User: The target is a hydrolase from Pseudonocardiaceae, or possibly one domain of it: MVLVRRGVVDVDVDRVGAGPPVVLLGSIAGGRRVWDPLADALLDRYRVLTLDLHGHGATPPWPGFRPQTLTDQVRLVHAVTAGSTERLGLVGHSFGGAVAMRAAVELGERVRALVLVEPTPFALLARAGHDDLFDAVCASRDRLAEGIAAGRPDEAARELTDHWLGPGHWDALPAERQASVVKGLRHRLAEFDAVTDPGLTLAEVATAEAPTLLIHSPDPLEPVRALVDVLGEARPDWERVELPGAGQWAPLTGAEELKPTISAFLDRHLGP

The starting minibinder is: ERERERERIVLEIDEFRDDDDDDDKEKEYLKLNVTIENDKGIKKPPTLISFTRTKDDDGNSTLTIETETKR

The two are predicted to dock like this:
């Protein structure tokens, strides 16, 4: 047995409340405070853990010695849950949803409730009738990488934004928001690497034990719609709910029904 | 608003490969050493998490996860 790599990560976690643990996982934007309204709704019954993934908040970025995988992020979930064998809930939005899915596979029976809000494990589109959409996601990832490498991050940010949200969206952003997108591009690339890596399979999804709630907006972006369909076919037993404002790009605070929906699911399957 | 607590987790990550076996099967090992400290400086006992992934010649893989809390 030969050591090939050694690393150290300082992981930052916010904790509120007491009771069964619920881990909240988001995407690159805004740090952990986007979860505050949900955490506030849960803290009288649950110990709510808001985990900063690689490149989020105070947790160091992915070091970049190789493309990131979902497993690399799940190591942080294992770390935050390492102190006990308690049964737990996982709530993941967008990229955090893809991480939550992989974490639920690895944690097995410990996960009593899995909540996924427009999760983005785009590698599941490959060889699932959606190769064209998977190829388009990979092309977007590759153009982002090229733009960063060429020293044109502003152009890369514009292309990424307008590709995913449609023409004109970049120009409509306030300059402060544009600067924030540019600042986060390397972290966004690492997330694209992770969700296009084939480290999560439909076979693993099919055998996952966690009771699961899949939430999506009324009109998801096309690759997300395809993922919801793929997941619905693989797991027809999963609870599926359509909620306004629950979009991949929308802040969770915009979905009024999201809090009571998630709370009710957690109460049924994890319970105080 | 209720008080939030911050936890600092030091996650040490060691990646290993098996290179002394006459078997062609690929083995990957990962060790995580987890130290958790709250914002008052109180440390929990360290936890070691070991991951073993084995791929056979057909590309099938098995993941084994073992957890040990040191006292």
């Amino acid at each position: 047995m030969v050591l090939v790599r050694r690393g150290v990560v300082d992981v930052d976690v916010d904790r509120v409340g007491a009771g069964p643990p619920v881990v909240l996982l988001g995407s690159i934007a805004g740090g952990r405070r986007v979860w505050d309204p949900l955490a506030d709704a849960l803290l009288d019954r649950y110990r709510v853990l808001t985990l900063d993934l690689h490149g989020h908040g105070a947790t160091p970025p992915w070091p970049g010695f190789r493309p990131q995988t979902l497993t690399d992020q799940v190591r942080l979930v294992h770390a935050v849950t390492a102190g006990s064998t308690e049964r737990l809930g996982l709530v993941g939005h967008s990229f955090g949803g893809a991480v939550a899915m992989r974490a639920a596979v690895e944690l097995g029976e410990r996960v009593r409730a899995l909540v996924l809000v427009e999760p983005t494990p785009f590698a599941l589109l490959a060889r699932a009738g959606h190769d064209d959409l998977f190829d388009a996601v990979c092309a977007s990832r590759d153009r982002l990488a090229e733009g960063i490498a060429a020293g044109r991050p502003d152009e890369a940010a514009r292309e990424l934004t307008d590709h995913w949200l449609g023409p004109g969206h970049w120009d409509a952003l306030p300059a402060e928001r544009q600067a924030s997108v540019v600042k986060g591009l390397r972290h966004r690339l690492a997330e694209f690497d992770a969700v296009t890596d084939p480290g999560l399979t439909l076979a693993e999804v099919a055998t996952a034990e966690a009771p699961t709630l899949l939430i999506h907006s009324p009109d998801p972006l096309e690759p997300v719609r395809a993922l919801v369909d793929v997941l619905g076919e693989a797991r027809p037993d999963w609870e599926r709910v359509e909620l306004p404002g629950a979009g991949q790009w929308a802040p969770l605070t915009g979905a009024e029904e999201l809090k009571p929906t998630i709370s009710a699911f957690l109460d049924r399957h994890l319970g105080p | 608003e209720r008080e939030r607590e911050r936890e600092r987790i030091v996650l040490e990550i060691d990646e290993f490969r098996d290179d002394d076996d006459d078997d062609d099967k690929e083995k990957e090992y990962l060790k995580l050493n987890v130290t958790i400290e709250n914002d008052k400086g109180i440390k929990k006992p360290p936890t070691l998490i070991s991951f073993t992934r084995t791929k056979d010649d057909d590309g099938n893989s098995t993941l084994t996860i073992e957890t040990e809390t040191k006292r």

How does it sit?

Advisor: Its first strand pairs, backbone to backbone, with the target's N-terminal strands, from Val2 to Arg15. Binder Arg4 forms salt bridges with target Asp36 and Asp40, while hydrophobic side chains across the binder's sheet rest on the target helix carrying Arg75, His78 and Ala79. Every structure and outcome here is computed, and none is measured.

User: What happens with Arg4His, Glu5Tyr and Glu15Tyr in the binder?

Advisor: The modelled interaction gets weaker, and the mutant has no reliable placement. All the replaced residues form salt bridges in the parent, Glu15 with target Arg5, Arg66 and Arg75. Losing those charges may matter, but their effects cannot be separated. The starting design remains the parent.

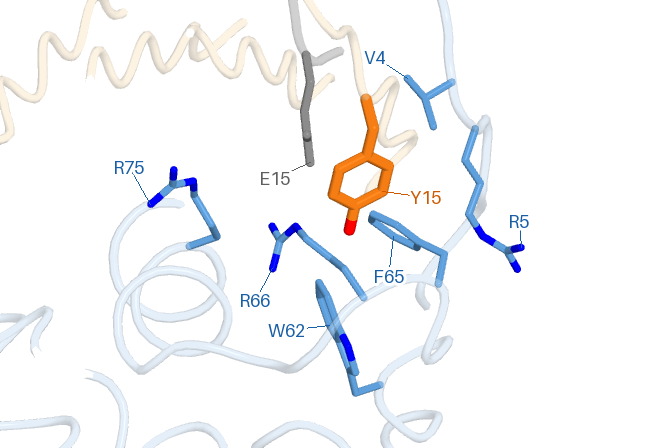
Glu15Tyr near target Arg5, Arg66 and Arg75, with the old side chain gray, the new one orange and target residues blue. In every panel, a dashed line is a polar contact in that particular model; the text counts only contacts that most of the models share.

User: And Val10Ala, Phe16Leu and Phe51Leu?

Advisor: These are predicted to be harmless but bring no gain, so the parent stays. Leu16 keeps target Leu3 while losing Met1 and Val2, Leu51 still meets target His78, and position 10 makes little contact either way. Smaller hydrophobic side chains seem tolerable here.

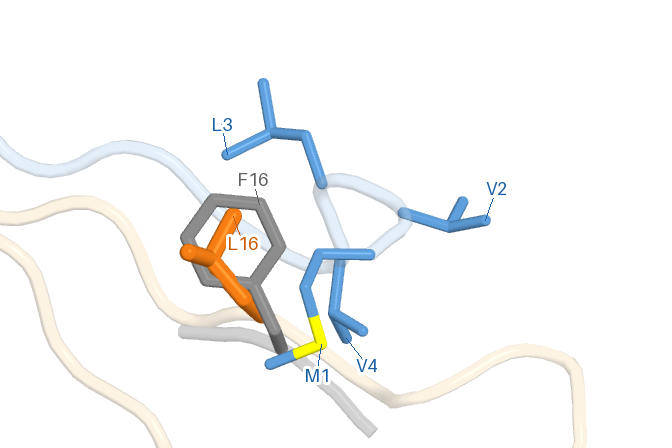
Phe16Leu beside target Met1, Val2 and Leu3.

User: What about Leu11Ile with Ile13Glu?

Advisor: The pair is predicted to strengthen binding, and this mutant becomes the parent. Ile11 trades packing against target Arg75 for Leu76, a more hydrophobic partner, and keeps Ala79. Glu13 adds a salt bridge to target Arg5. Both preserve the strand's backbone hydrogen bonds, and either could account for the gain.

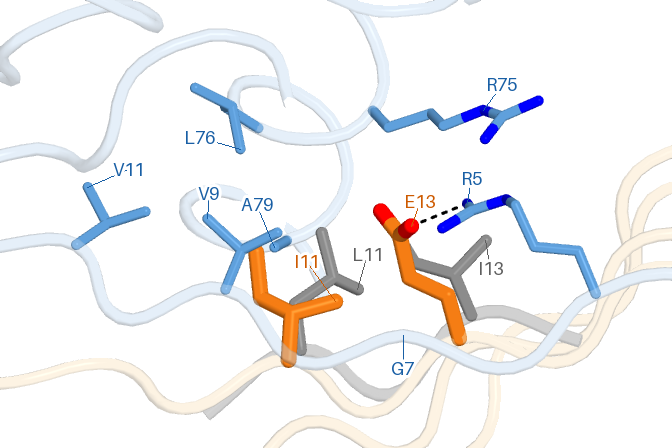
Leu11Ile and Ile13Glu with target Arg5, Arg75, Leu76 and Ala79.

User: How do Arg4Ile and Ile49Val fare?

Advisor: The modelled interaction weakens, so neither is kept. Ile4 lies against target Asp14 and Val16 but cannot form salt bridges with Asp36 and Asp40. The shorter Val49 loses target His78 and only grazes Ala82. Both losses are plausible causes.

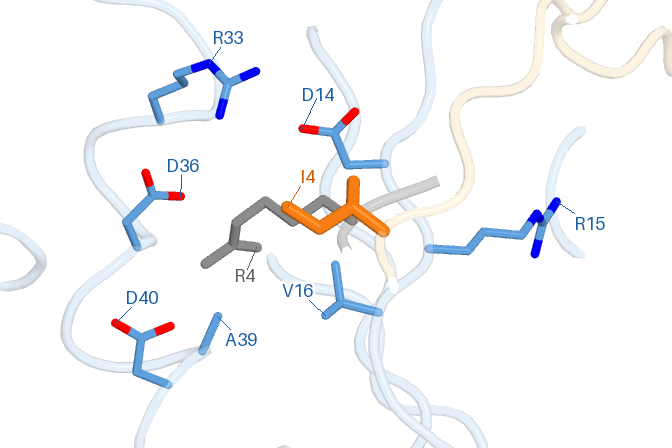
Arg4Ile near target Asp14, Val16, Asp36 and Asp40.

User: Suppose the replacements are Glu3Gly, Arg8Gly and Phe16Tyr.

Advisor: That set is predicted to be harmful and is dropped. Tyr16 keeps the phenylalanine's contacts, and position 3 hardly engages the target. Gly8 loses the salt bridge to target Asp10, and glycine generally destabilizes strands, making it the likeliest suspect.

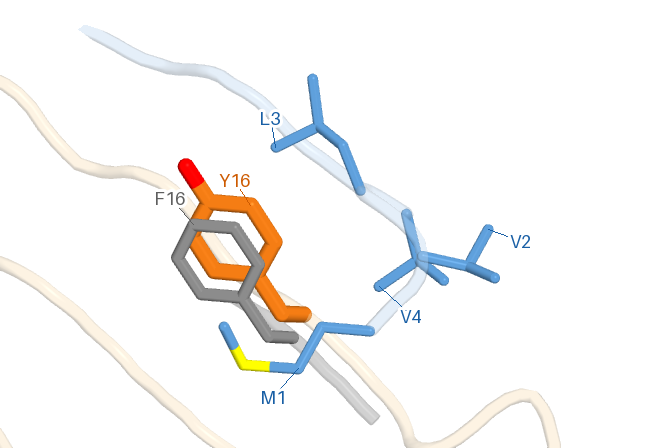
Phe16Tyr against target Met1, Val2 and Leu3.

User: What do Glu5Trp and Glu7Trp do?

Advisor: They are predicted to weaken binding greatly, leaving no dependable pose, and the parent stays. Both glutamates pair with target Arg15. Tryptophans remove that attraction and may be too bulky for this stretch of paired strand.

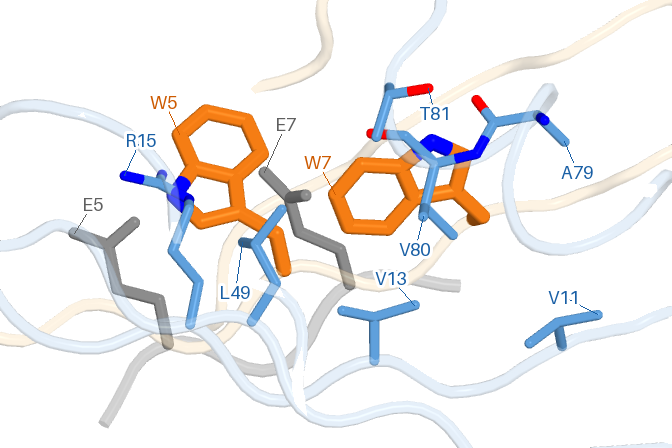
Glu5Trp and Glu7Trp, laid onto the parent's pose, near target Val13 and Arg15.

User: And Glu1Gly, Ile9Val and Asp14Lys?

Advisor: Here the modelled interaction gets stronger, making this the new parent. Gly1 gains a backbone hydrogen bond to target Gly17, and binder Arg2 finds target Asp44, so the binder's tip may be better anchored. Yet Val9 loses target Val13 while keeping Val80, and Lys14 turns a salt bridge with target Arg6 into a like-charge encounter. The contacts explain the gain only partly.

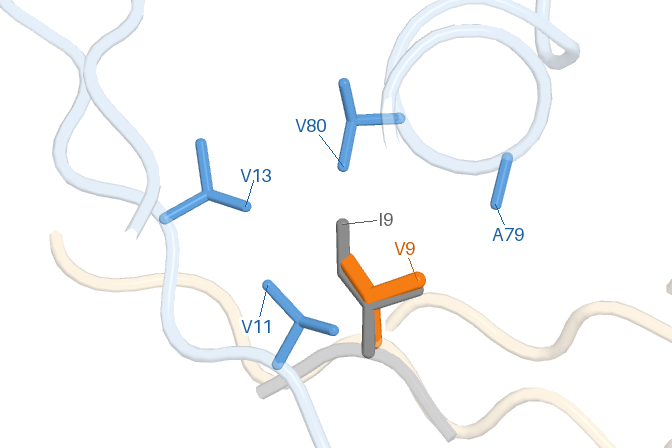
Ile9Val near target Val11, Val13 and Val80.

User: What comes of Arg2Leu, Ile49Val and Phe51Trp?

Advisor: A large loss of binding is predicted, with no trustworthy pose, so they are discarded. Leucine cannot make Arg2's salt bridge to target Asp44. Binder positions 49 and 51 both rest on target His78, where shrinking one and enlarging the other might spoil the fit.

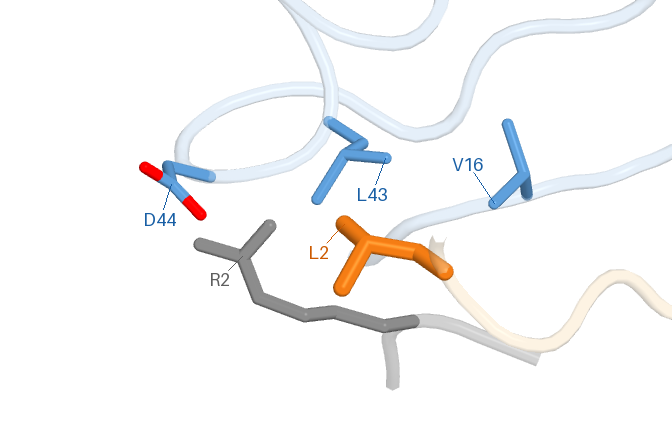
Arg2Leu, laid onto the parent's pose, near target Leu43 and Asp44.

User: How about Arg4Glu, Arg17Trp and Ile49Trp?

Advisor: This mutant is predicted to bind far more weakly and is set aside, its position on the target uncertain. It reverses the charge facing target Asp36 and Asp40, and adds bulky rings where the parent meets target Val2 and His78. No single replacement can be blamed.

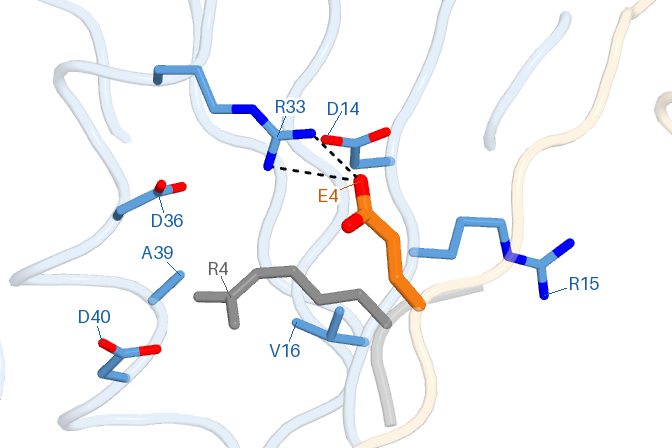
Arg4Glu near target Arg33, Asp36 and Asp40.

User: And Glu3Leu, Arg6Lys and Glu12Met?

Advisor: The modelled interaction gets much weaker, without a settled pose, and the parent is unchanged. Its contacts offer little explanation: Glu3 and Glu12 only brush the target, and lysine retains the charge Arg6 uses to pair with target Asp14.

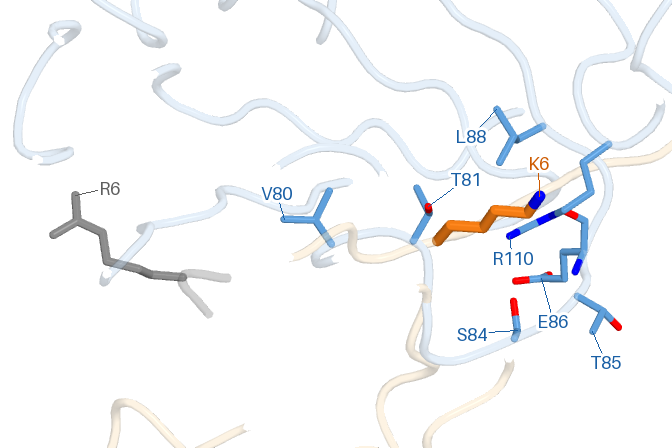
Arg6Lys, laid onto the parent's pose, with target Val80, Thr81 and Glu86.

User: What is the effect of Phe16Lys with Thr67Ile?

Advisor: They are predicted to be very harmful, and neither is retained. No clear pose emerges. Phe16 covers target Met1, Val2 and Leu3, a hydrophobic patch that probably suits a charged lysine poorly. Thr67 scarcely reaches target Ala82, though it could affect the binder's own fold.

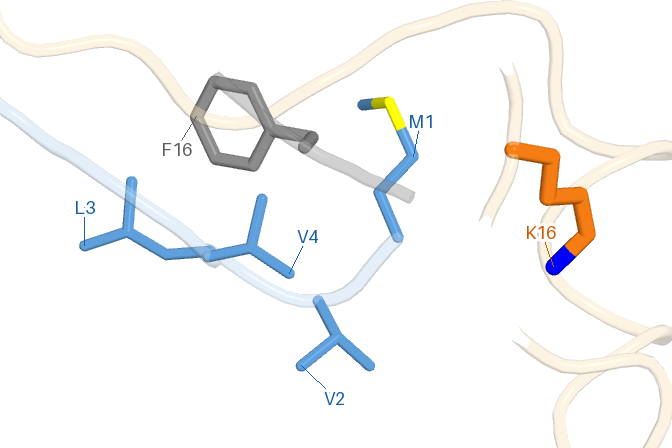
Phe16Lys, laid onto the parent's pose, beside target Met1, Val2 and Leu3.

User: What about Arg2Leu, Glu13Asp and Tyr29Leu?

Advisor: Predicted binding drops sharply, so the parent stands. Asp13 keeps the salt bridge to target Arg5 and adds a hydrogen bond to Gly7. However, Leu2 loses target Asp44, Leu29 loses target Met1, and binder Lys14 slips off target Leu3. Looser contact at both ends of the paired strands may be responsible.

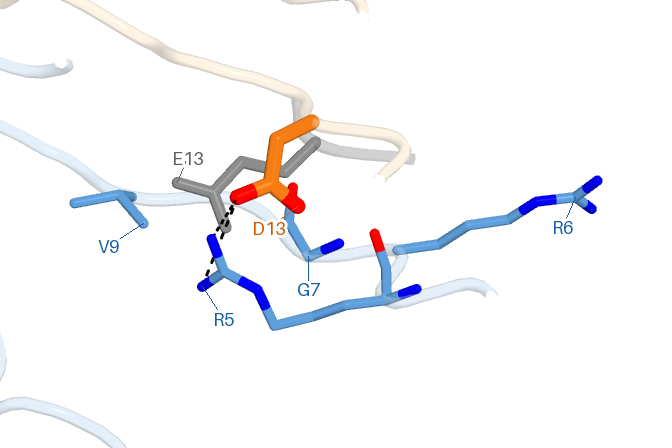
Glu13Asp near target Arg5 and Gly7.

User: And Glu7Trp together with Phe16Leu?

Advisor: This combination is predicted to weaken binding severely and is not kept. The binder shifts: Trp7 hydrogen-bonds to target Val11 instead of Val13, leaves Arg15, and settles against Val13, Ala79 and Val80. Leu16 holds only target Met1. Since Phe16Leu is tolerated in an earlier mutant, the likelier cause is tryptophan seeking a hydrophobic site and pulling the strand out of register.

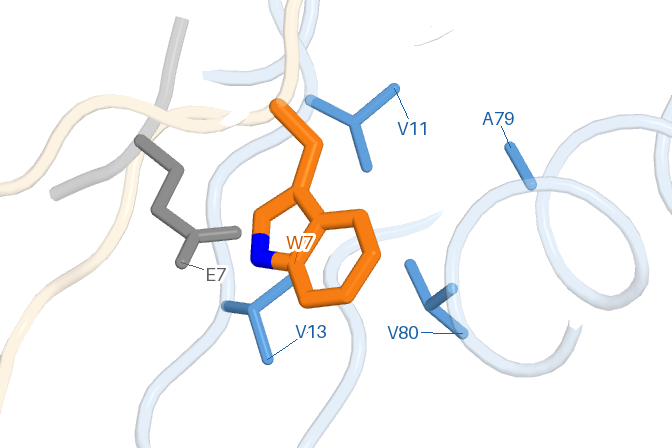
Glu7Trp, with the old binder laid onto the new pose, near target Val11, Val13, Ala79 and Val80.

User: How do Arg17Leu and Val34Glu turn out?

Advisor: The modelled interaction becomes far weaker and the pose unreliable, so both are dropped. Val34 rests on target Ala79, where a glutamate could bury an unpaired charge. Arg17 bonds to target Val2 through its backbone, which leucine could also do, though it may still contribute to the loss.

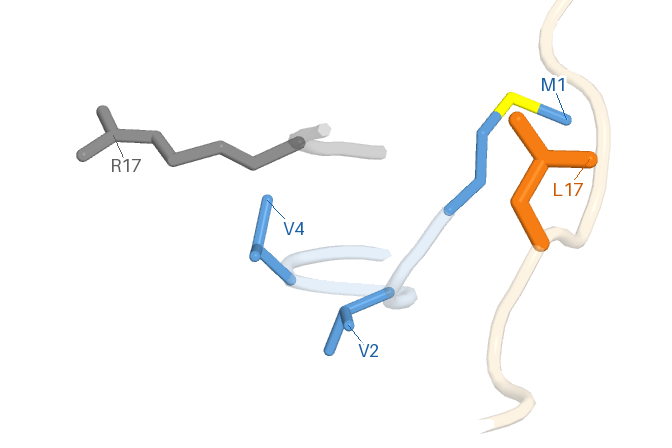
Arg17Leu, laid onto the parent's pose, near target Met1, Val2 and Val4.

User: What happens with Val10Arg, Glu15Phe and Leu30Val?

Advisor: They are predicted to be helpful, and the mutant takes over as parent. Arg10, at a previously idle position, packs against target Val8 and forms a salt bridge with Asp10. Phe15 gives up salt bridges but nestles among target Trp62, Phe65, Arg5 and Arg75, whose rings and flat charged groups suit an aromatic partner. Val30 keeps target Arg75. The credit cannot be divided, and the earlier loss with the similar Tyr15 may stem from its companion replacements or its hydroxyl.

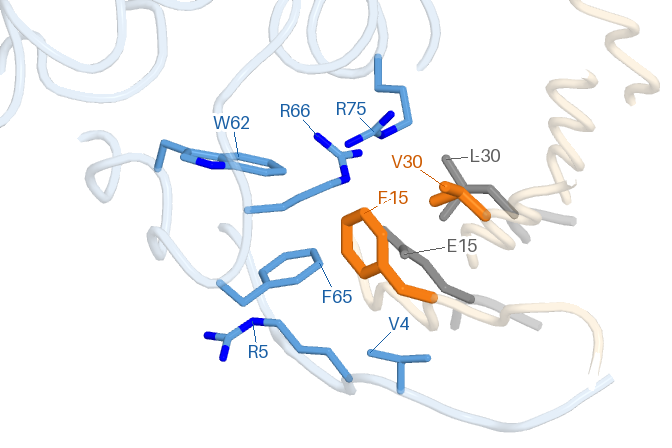
Glu15Phe and Leu30Val with target Arg5, Trp62, Phe65 and Arg75.

User: And Ile11Phe with Arg17Gly?

Advisor: A much weaker interaction is predicted, and the parent stays. Phe11 keeps the isoleucine's partners and adds target Arg6, but binder Glu13 loses its backbone bond to target Gly7. Gly17 loses target Val4 and bonds to Met1 instead of Val2. Extra bulk at one site and flexibility at the other may distort the strand pairing.

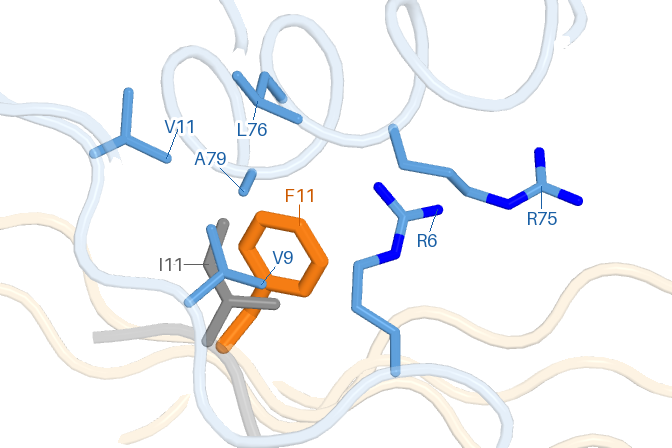
Ile11Phe among target Arg6, Val9, Leu76 and Ala79.

User: What about Arg4Glu, Ile36Gln and Arg53Met?

Advisor: Predicted binding is essentially unchanged, so the parent is kept. Glu4 loses target Asp36 and Asp40 but pairs with Arg33, while binder Arg2 picks up Asp40. Met53 sheds both a hydrogen bond to target Thr71 and a like-charge encounter with Arg102, and Gln36 stays peripheral. These trades may cancel, suggesting that Arg4Glu alone need not explain the earlier large loss.

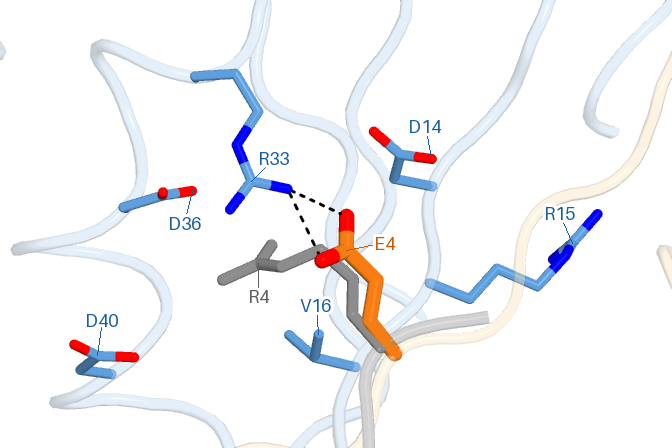
Arg4Glu near target Asp14, Arg33, Asp36 and Asp40.

User: Which design is best overall?

Advisor: The one carrying Glu1Gly, Ile9Val, Val10Arg, Leu11Ile, Ile13Glu, Asp14Lys, Glu15Phe and Leu30Val. It is predicted to bind far more strongly than the start, with a confidently modelled interface.

Its sequence is: GRERERERVRIEEKFFRDDDDDDDKEKEYVKLNVTIENDKGIKKPPTLISFTRTKDDDGNSTLTIETETKR

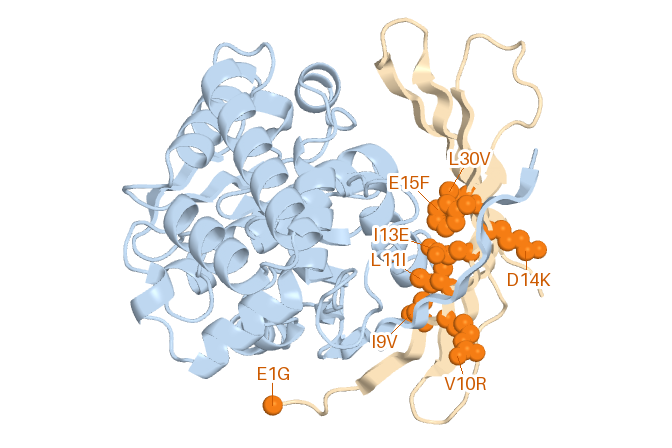
The final complex, with the target pale blue, the binder pale orange and side chains that differ from the start as orange spheres.

User: So what does this target want from a binder?

Advisor: The predictions favor an unbroken strand, roughly binder positions 5 to 17, paired in register with the target's N-terminal strands. Its charges should largely complement the target's: Glu7 for target Arg15, and arginines at 6, 8 and 10 for target Asp14, Asp12 and Asp10. Binder position 4 appears to accept either charge, given a partner.

They also favor compact hydrophobic residues at binder positions 9, 11 and 34 against target Leu76, Ala79 and Val80, phenylalanine at 15 beside target Trp62 and Phe65, and hydrophobic cover from 16 over the target's first residues and from 49 and 51 over His78.

The changes to avoid, inferred from combined replacements, are tryptophan at binder positions 5 and 7, glycine within the pairing strand, extra bulk at 11, charge at 16 or 34, and leucine in place of Arg2.